# Shaping an antibody interface against Bacillus anthracis pXO2-32

The target was pXO2-32, an uncharacterized protein from Bacillus anthracis, and the sequence used may represent one domain of it. The site was a surface of strands and loops bordered by a helix, approached by an antibody Fv through its heavy chain (HC) and light chain (LC).

Target sequence: CGGSSVPYKKDDTYKDSKDNFITITAENEWRVKGSQNSEANYKVESTEYKGDSHSVVAISVKEKINGSDPLLVVNDYHYYILSPRENGFSLTPIGTSHPNSAQWKEFQEGFKGANDKEEFLKKEVANVNKQNIFKKTN

Starting antibody: VH: QVQLVQSGAEVKKPGASVKVSCKASGYNFTYYSMNWVRQAPGQGLEWMGEIGVLLEGTYYDEKFQGRVTMTRDTSISTAYMELSRLRSDDTAVYYCARGNYRPSEKSSYWGQGTTVTVSS VL: DIQMTQSPSFLSASVGDRVTITCRASQSVNSFLAWYQQKPEKAPKRLIYKASNLDSGVPSRFSGSGSGTEFTLTISSLQPEDFATYYCQQLKVDPETFGQGTKLEIK

Modelled complex:
């Protein structure tokens, strides 16, 4: 069966090249330890914006555990395209839930107008130069 | 309108530290990374590092590893770059520059620059 | 790290001339390359993003082309305000390195 592309197996760990470490703590919940001693619990929720293998997830901070980086804003959603990778996944940023996010609105309109949803998502990933590529560490 | 306003010029002695601020306005500060770029007198542009959004973390060029720290305070929409153990060859103009996450962004924004002079 | 090499380092030209500045990457950067103009004592101004796309408000006499490892910036008819230093920058991978610059001066 095709499953959710969101990593869900408790205690699985992932690392990207920028020293972000993800531990899966529950279905739809990640503990993330990042740079500058930052650490937070995140909610990772599926959205209706899906293709065959690529999908948009909404990521928000559930609670801040540690760190000096105030970018971790509780209850603000950040949208990413979650893409499968060998032994992992990647996240491609596309916008936020903030009321003034023109990027998210443009994405939603483009997705809804696309005939091939999977191809639309792949093109969006290819058009963004910044991605987090996570590889499983256990 | 998007603006990045940097702190004023600094004169420092070797061995000291400097912290340059970059206050952003006119856009949602949490949507975009911030890059720091410096330029020594008569020289080209040198990329120093980037502080990303949410899961991107922070990256420093190897030349500055161990001496540079880039931070943000989102409550006042301000980014910071701190460089320690200053040397005379750290004399430069330091710029902040907003990063982009979408290739369709048709504008770029830079701070006005902060001159840091390191001399005995 | 990806090294960016510009040529020429220095260019002398007259108003009305067509000029071309070249930027070569040591590895492919796909199309993630930008071009900047910098005037003395000013912050750089981006002209071109993603190799060939003109920034908002940039005159149409500027154009960019190329992909992979070879890129060009062309000014089709030089104007007095175009005398400046030009930089390319790759944005595919960190560190997002700049070329050494091309100083364009009045002949």
């Amino acid at each position: 069966c095709g499953g959710s592309s969101v990593p869900y197996k408790k205690d699985d760990t992932y690392k990207d090249s920028k020293d972000n470490f993800i531990t899966i703590t529950a279905e739809n919940e990640w503990r993330v330890k990042g740079s500058q001693n930052s650490e937070a619990n995140y909610k990772v929720e599926s959205t209706e914006y899906k293709g065959d293998s690529h999908s948009v997830v909404a990521i928000s901070v559930k609670e801040k555990i540690n760190g000096s980086d105030p970018l971790l804003v509780v209850n603000d959603y950040h949208y990413y395209i979650l893409s499968p990778r060998e032994n992992g996944f990647s996240l491609t940023p596309i916008g936020t839930s903030h009321p003034n996010s023109a990027q998210w609105k443009e994405f939603q309109e483009g997705f809804k107008g696309a005939n091939d949803k999977e191809e639309f998502l792949k093109k969006e990933v290819a058009n963004v130069n910044k991605q987090n590529i996570f590889k499983k560490t256990n | 309108q998007v603006q990045l306003v940097q702190s004023g010029a600094e004169v420092k002695k070797p061995g000291a530290s400097v912290k340059v601020s970059c206050k952003a306005s006119g856009y949602n500060f949490t949507y975009y990374s911030m890059n720091w770029v410096r330029q020594a007198p008569g020289q080209g542009l040198e990329w120093m590092g980037e502080i990303g959004v949410l899961l991107e973390g922070t990256y420093y060029d190897e030349k500055f590893q161990g001496r540079v720290t880039m931070t943000r305070d989102t409550s006042i929409s301000t980014a910071y770059m701190e460089l320690s153990r200053l040397r005379s060859d750290d004399t430069a103009v330091y710029y902040c520059a907003r990063g982009n996450y979408r290739p369709s962004e048709k504008s770029s924004y830079w701070g006005q620059g902060t001159t840091v002079t390191v001399s005995s | 790290d990806i090294q960016m090499t510009q040529s020429p380092s220095f260019l002398s030209a007259s108003v009305g001339d067509r000029v071309t500045i070249t930027c070569r990457a040591s590895q492919s950067v796909n199309s993630f390359l930008a071009w900047y103009q910098q005037k003395p004592e000013k912050a750089p101004k981006r002209l071109i993003y993603k190799a060939s796309n003109l920034d908002s408000g940039v005159p149409s006499r500027f154009s960019g082309s190329g992909s992979g490892t070879e890129f060009t910036l062309t000014i089709s008819s030089l104007q007095p305000e175009d005398f400046a230093t030009y930089y390319c920058q790759q944005l595919k991978v960190d560190p997002e390195t700049f070329g050494q610059g091309t100083k364009l001066e009045i002949k």

All structures and binding outcomes here were predicted by computation, and none came from an assay. Numbering runs sequentially along each chain, and residues without an HC or LC label belong to the target. Each variant was built on and compared with the template, the best design up to that point.

## The heavy-chain loops and the Lys130 region

HC Ser33→Asp + HC Arg102→Tyr + LC Leu91→Asp was predicted to leave binding about the same. HC Tyr102 traded the arginine's salt bridge with target Glu124 for packing against Ile94 and Gly95. LC Asp91 added a hydrogen bond to Asn129, while HC Asp33 found no steady partner. The pose shifted and HC Leu54 lost Tyr42 and His78, so gains and losses may have cancelled.

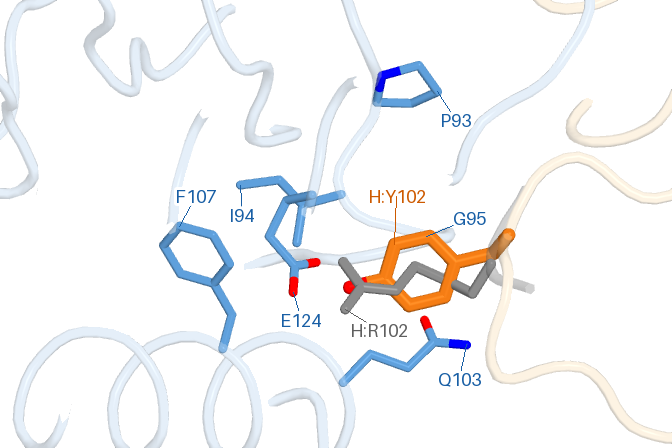
HC Arg102→Tyr near target Ile94, Gly95 and Glu124, with the old side chain gray, the new one orange and target residues blue. In every panel, a dashed line is a polar contact in that particular model; the discussion ignores those that don't recur across predictions.

For HC Tyr31→Leu + HC Pro103→Gln + LC Glu96→Gln, expected affinity hardly moved. The substitutions gave up the hold of HC Tyr31 on Thr96 and His98, the contact of HC Pro103 with Val128, and the salt bridge from LC Glu96 to Lys130. Their replacements only grazed the target, but new hydrophobic contacts from HC Val53 and HC Leu55 may have compensated.

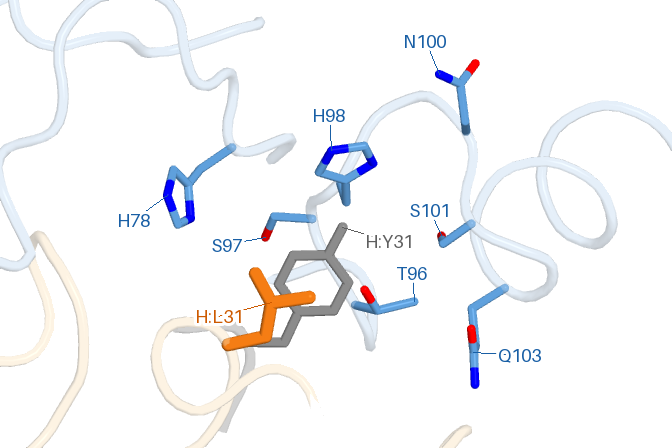
HC Tyr31→Leu beside target His78, Thr96, Ser97 and His98.

HC Tyr32→His + HC Glu50→Tyr made no clear difference to predicted binding. HC His32 lacked the tyrosine's hydrogen bond to Gln103, and HC Tyr50 exchanged a salt bridge with Lys130 for a hydrogen bond to Lys18. The antibody settled into a shifted pose in which neither original contact appeared essential.

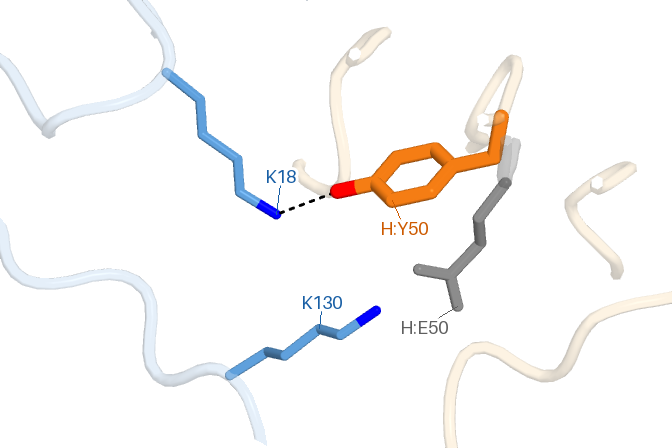
HC Glu50→Tyr with target Lys18 and Lys130.

With HC Arg102→Phe + HC Pro103→Ala, affinity was expected to stay level. The phenyl ring lay against Pro93, Ile94, Gly95 and Gln103, and HC Ala103 met Asn127 where proline had met Val128. Glycine leaves the backbone accessible to a flat ring, but that packing came with the loss of the Glu124 salt bridge.

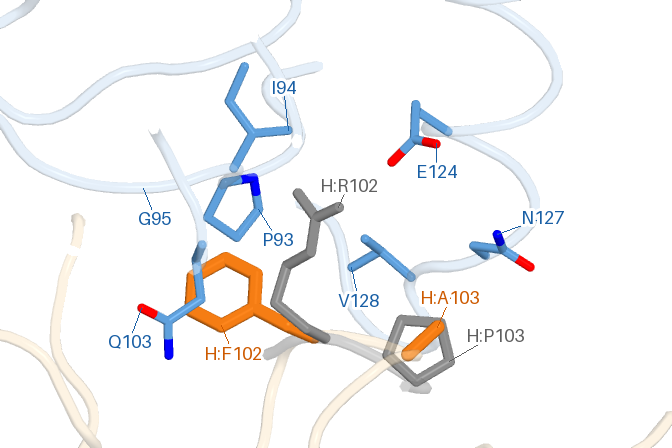
HC Arg102→Phe + HC Pro103→Ala near target Pro93, Ile94, Gly95, Glu124 and Asn127.

HC Tyr31→Gln + LC Phe32→Tyr + LC Glu96→Asp was predicted neither to improve nor to impair binding. HC Gln31 hydrogen-bonded to Asp76 and Thr96 instead of His98, LC Tyr32 bonded to the Ala126 backbone, and LC Asp96 kept the Lys130 salt bridge. Elsewhere, links to Glu124 and the LC Leu91 backbone bond to Asn129 disappeared. New surface hydrogen bonds often yield little because they replace bonds to water.

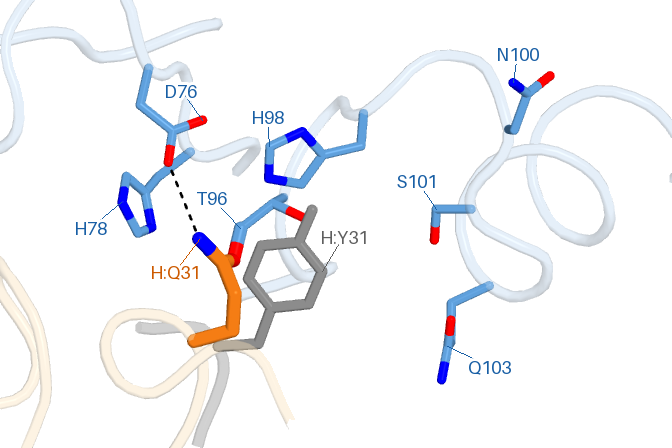
HC Tyr31→Gln among target Asp76, Thr96 and His98.

HC Glu50→Asn + HC Arg102→Asn + LC Lys50→Tyr was expected to reduce affinity greatly. The original residues had formed salt bridges with Lys130 and Glu124 and a hydrogen bond with Asn127. Removing these together may have been too much, but the variant could not be placed reliably on the target, so the cause remained uncertain.

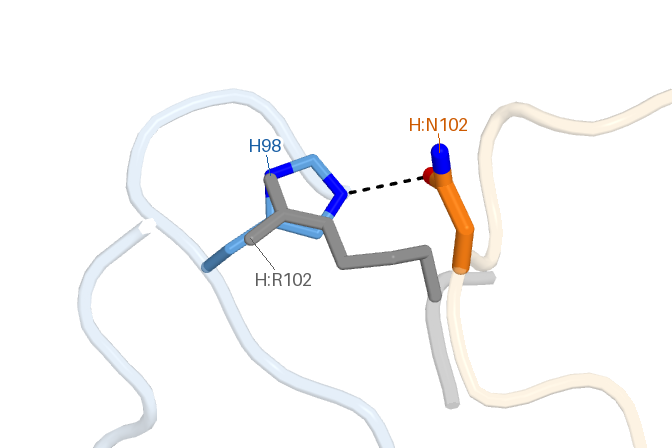
HC Arg102→Asn near target His98, with the template overlaid on the variant's pose.

HC Glu56→Gly + HC Arg102→Tyr + HC Pro103→Ala left predicted binding essentially unchanged. HC Glu56 had only brushed the target, so glycine probably sacrificed little. HC Tyr102 rested against Pro93 and Gly95, bonding to the latter's backbone, and HC Ala103 reached Asn127. The pose shifted, again drawing HC Leu54 away from Tyr42 and His78. The starting antibody remained the template.

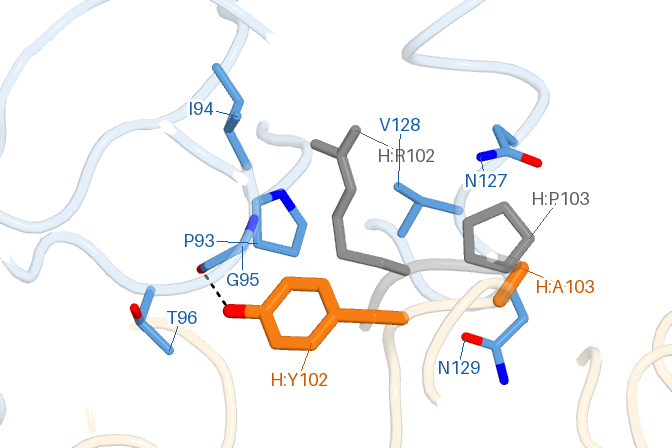
HC Arg102→Tyr + HC Pro103→Ala alongside target Pro93, Gly95 and Asn127.

HC Tyr32→Thr + LC Glu96→Asp was predicted to improve binding slightly and became the template. HC Thr32 dropped the hydrogen bond to Gln103, the shorter LC Asp96 still paired with Lys130, and HC Tyr31 gained contact with His78. A smaller neighbor may have let that tyrosine settle differently, although neither substitution was tested alone.

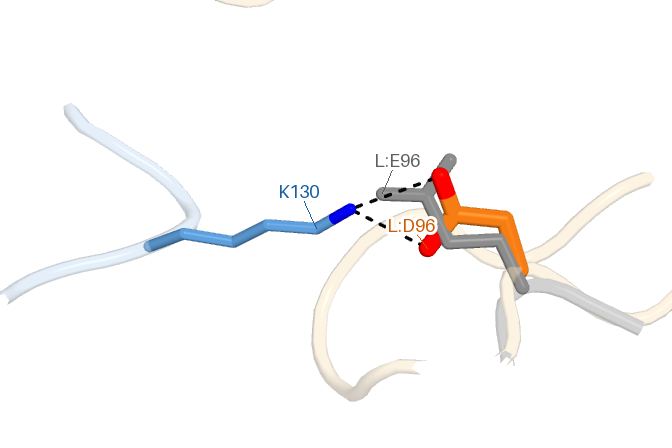
LC Glu96→Asp facing target Lys130.

## CDR-H2 and the target's strands

HC Leu55→Gln + LC Lys92→Asn + LC Asp94→Glu was predicted to impair binding. HC Leu55 had lain against Val32 and Tyr80, whereas the polar glutamine turned to Lys18, Asn132 and the Lys130 backbone in a shifted pose. LC Asn92 stayed peripheral, and LC Glu94 preserved the salt bridges to Lys18 and Lys130. Lost hydrophobic packing was a plausible cause, though HC Asn28 and HC Tyr31 also lost hydrogen bonds.

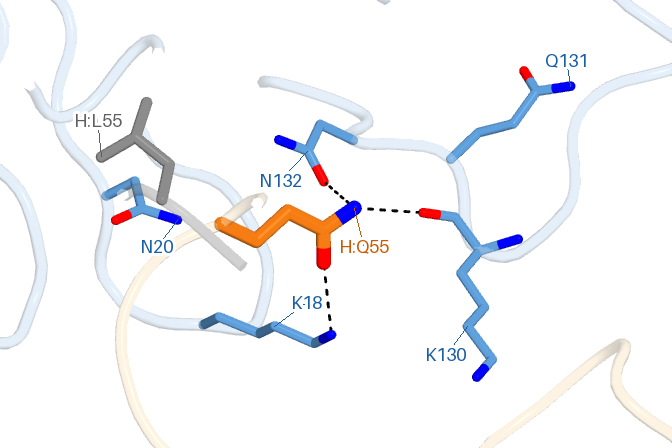
HC Leu55→Gln near target Lys18, Lys130 and Asn132, with the template overlaid on the variant's pose.

HC Leu54→His + HC Glu56→Phe + LC Lys92→Asn was expected to enhance affinity, and all three substitutions entered the template. HC Glu56 had offered only a backbone hydrogen bond to Lys18. Phenylalanine instead nestled among Ile22, Val32, Leu91 and Phe134, flanked by Asn20 and Asn132, a largely nonpolar patch better suited to a ring than to a carboxylate. HC His54 kept Tyr80 and gained Pro93 while giving up the leucine's other contacts, and LC Asn92 formed a backbone-to-backbone bond with Lys130. Covering the patch seemed the likeliest benefit, but the contributions were not separated.

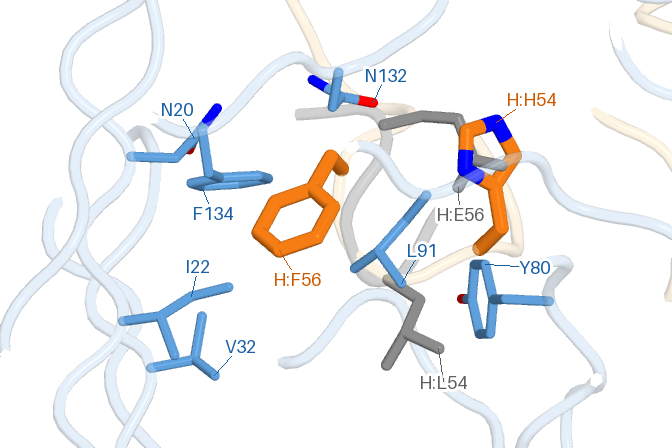
HC Glu56→Phe + HC Leu54→His with target Ile22, Val32, Tyr80, Leu91 and Phe134.

The variant HC His54→Ile + HC Pro103→Gly + LC Asn92→Lys was expected to reduce affinity. HC Ile54 touched His78, Pro93 and Thr96 but not Tyr80, and LC Lys92 lacked the backbone bond to Lys130. Nearby, HC Leu55 lost Tyr80 and HC Phe56 lost Leu91. HC position 103 made little contact either way, although glycine may have loosened its loop.

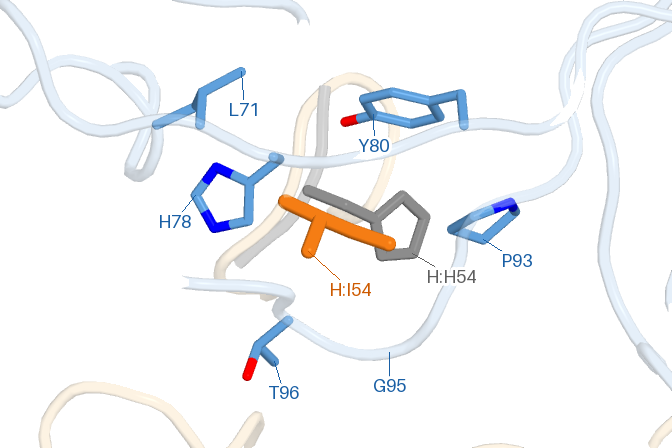
HC His54→Ile amid target His78, Tyr80, Pro93 and Thr96.

HC Val53→Ile + HC Phe56→Gly + HC Arg102→Phe was predicted to impair binding severely. No dependable arrangement of the complex emerged, so new contacts could not be assigned. Glycine removed the ring covering the nonpolar patch, which might explain why it had been tolerated earlier, when it replaced a loosely engaged glutamate. The other substitutions could also have contributed.

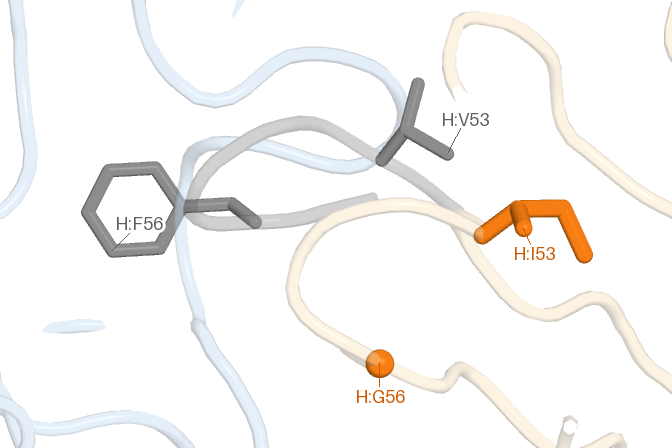
HC Phe56→Gly + HC Val53→Ile, with the template overlaid on the variant's pose and no target residue near enough to draw.

## CDR-L3 and the neighboring heavy-chain loops

LC Leu91→Asp + LC Asp96→Glu had no appreciable effect on expected affinity, and the template stayed as it was. LC Asp91 added a hydrogen bond to Asn129, and the longer LC Glu96 lay along Lys130 while retaining the salt bridge. Extra contact with this already engaged loop apparently added little.

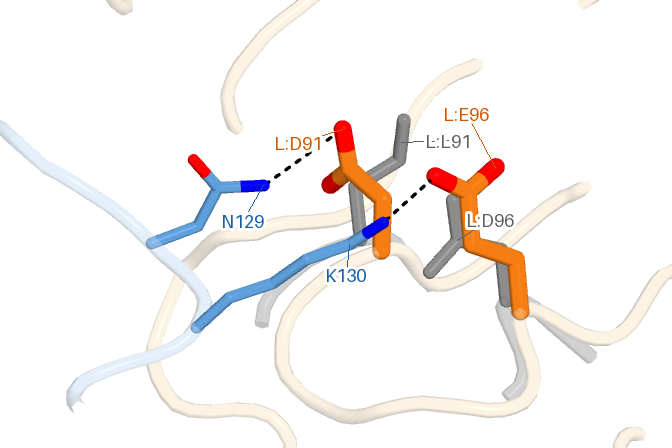
LC Leu91→Asp + LC Asp96→Glu beside target Asn129 and Lys130.

HC Arg102→Tyr + LC Leu91→Asp + LC Asp96→Glu was predicted to improve binding and became the template. Because the LC pair alone had been neutral, the comparison pointed to the tyrosine in this setting. HC Arg102 had by now been resting against Gln103 without its original salt bridge. Tyrosine covered Ile94 and Gly95 and hydrogen-bonded to Glu124, suiting both the nonpolar surface and the acid beside it. The earlier variants with HC Tyr102 had shifted pose and lacked that bond, which may explain their neutral outcomes.

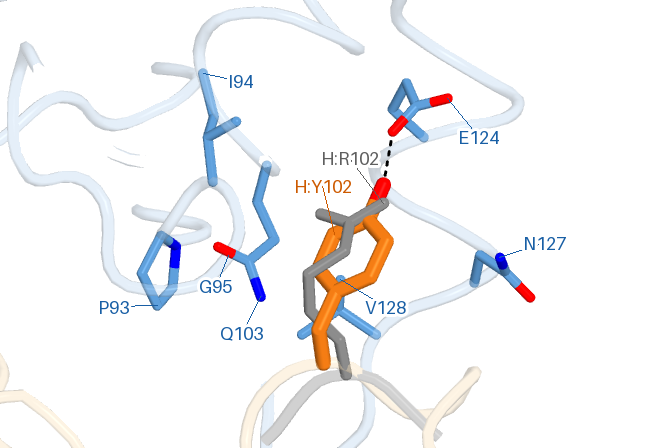
HC Arg102→Tyr with target Ile94, Gly95, Gln103 and Glu124.

For HC Leu55→Trp + HC Phe56→Asn + LC Asn92→His, the prediction was sharply reduced affinity. HC Asn56 made only a hydrogen bond to Asn132 in place of the ring's broad packing. The bulky HC Trp55 left Tyr42, Ile59 and Tyr80 and took over part of the vacated patch as the pose shifted. LC His92 kept the backbone bond to Lys130, suggesting that the damage lay in the HC pair.

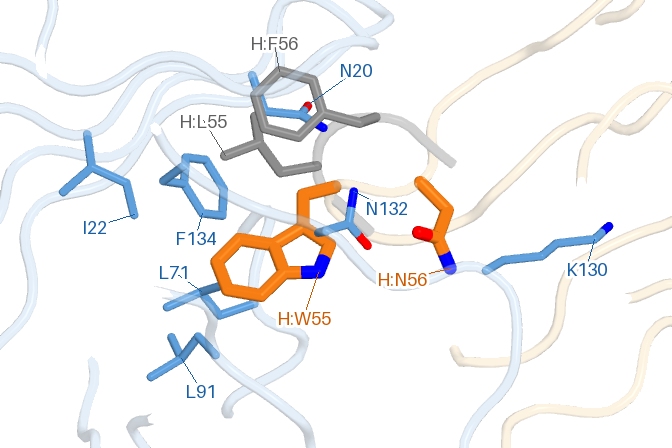
HC Leu55→Trp + HC Phe56→Asn near target Asn20, Leu91, Asn132 and Phe134, with the template overlaid on the variant's pose.

## The interface as a whole

The best design carried HC Tyr32→Thr + HC Leu54→His + HC Glu56→Phe + HC Arg102→Tyr + LC Leu91→Asp + LC Lys92→Asn, with LC position 96 back at glutamate. Its interface was modelled with confidence, and the substitutions together were expected to enhance affinity greatly over the starting antibody.

Final antibody: VH: QVQLVQSGAEVKKPGASVKVSCKASGYNFTYTSMNWVRQAPGQGLEWMGEIGVHLFGTYYDEKFQGRVTMTRDTSISTAYMELSRLRSDDTAVYYCARGNYYPSEKSSYWGQGTTVTVSS VL: DIQMTQSPSFLSASVGDRVTITCRASQSVNSFLAWYQQKPEKAPKRLIYKASNLDSGVPSRFSGSGSGTEFTLTISSLQPEDFATYYCQQDNVDPETFGQGTKLEIK

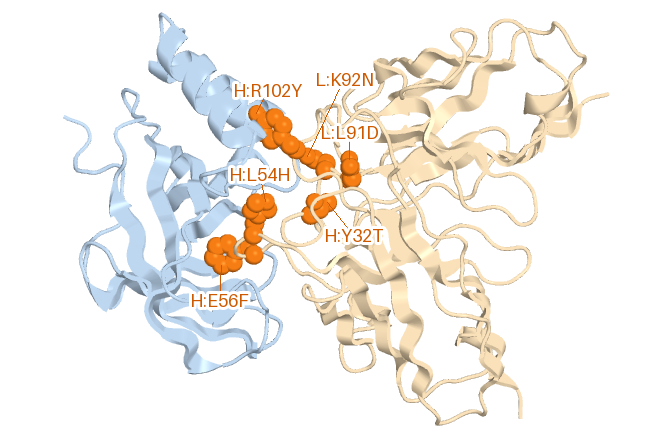
The final complex, with the target pale blue, the antibody pale orange and side chains that differ from the start as orange spheres.

The predictions favored a hydrophobic center in CDR-H2, with phenylalanine at HC 56 over target Ile22, Val32, Leu91 and Phe134, leucine at HC 55 against Tyr42, Ile59 and Tyr80, and histidine at HC 54 beside Pro93. With that center in place, they favored tyrosine at HC 102, whose ring and hydroxyl could serve Ile94, Gly95 and Glu124 together.

Around it, the favored designs kept acidic side chains at HC 50, LC 94 and LC 96 near target Lys130, with either acid accepted at LC 96, and gained a backbone bond from LC Asn92. The predictions disfavored combinations that made HC 55 polar or much bulkier, removed the ring at HC 56, or stripped several charged contacts at once. Added surface hydrogen bonds seldom improved predicted binding, and a substitution's value appeared to depend on the template that received it.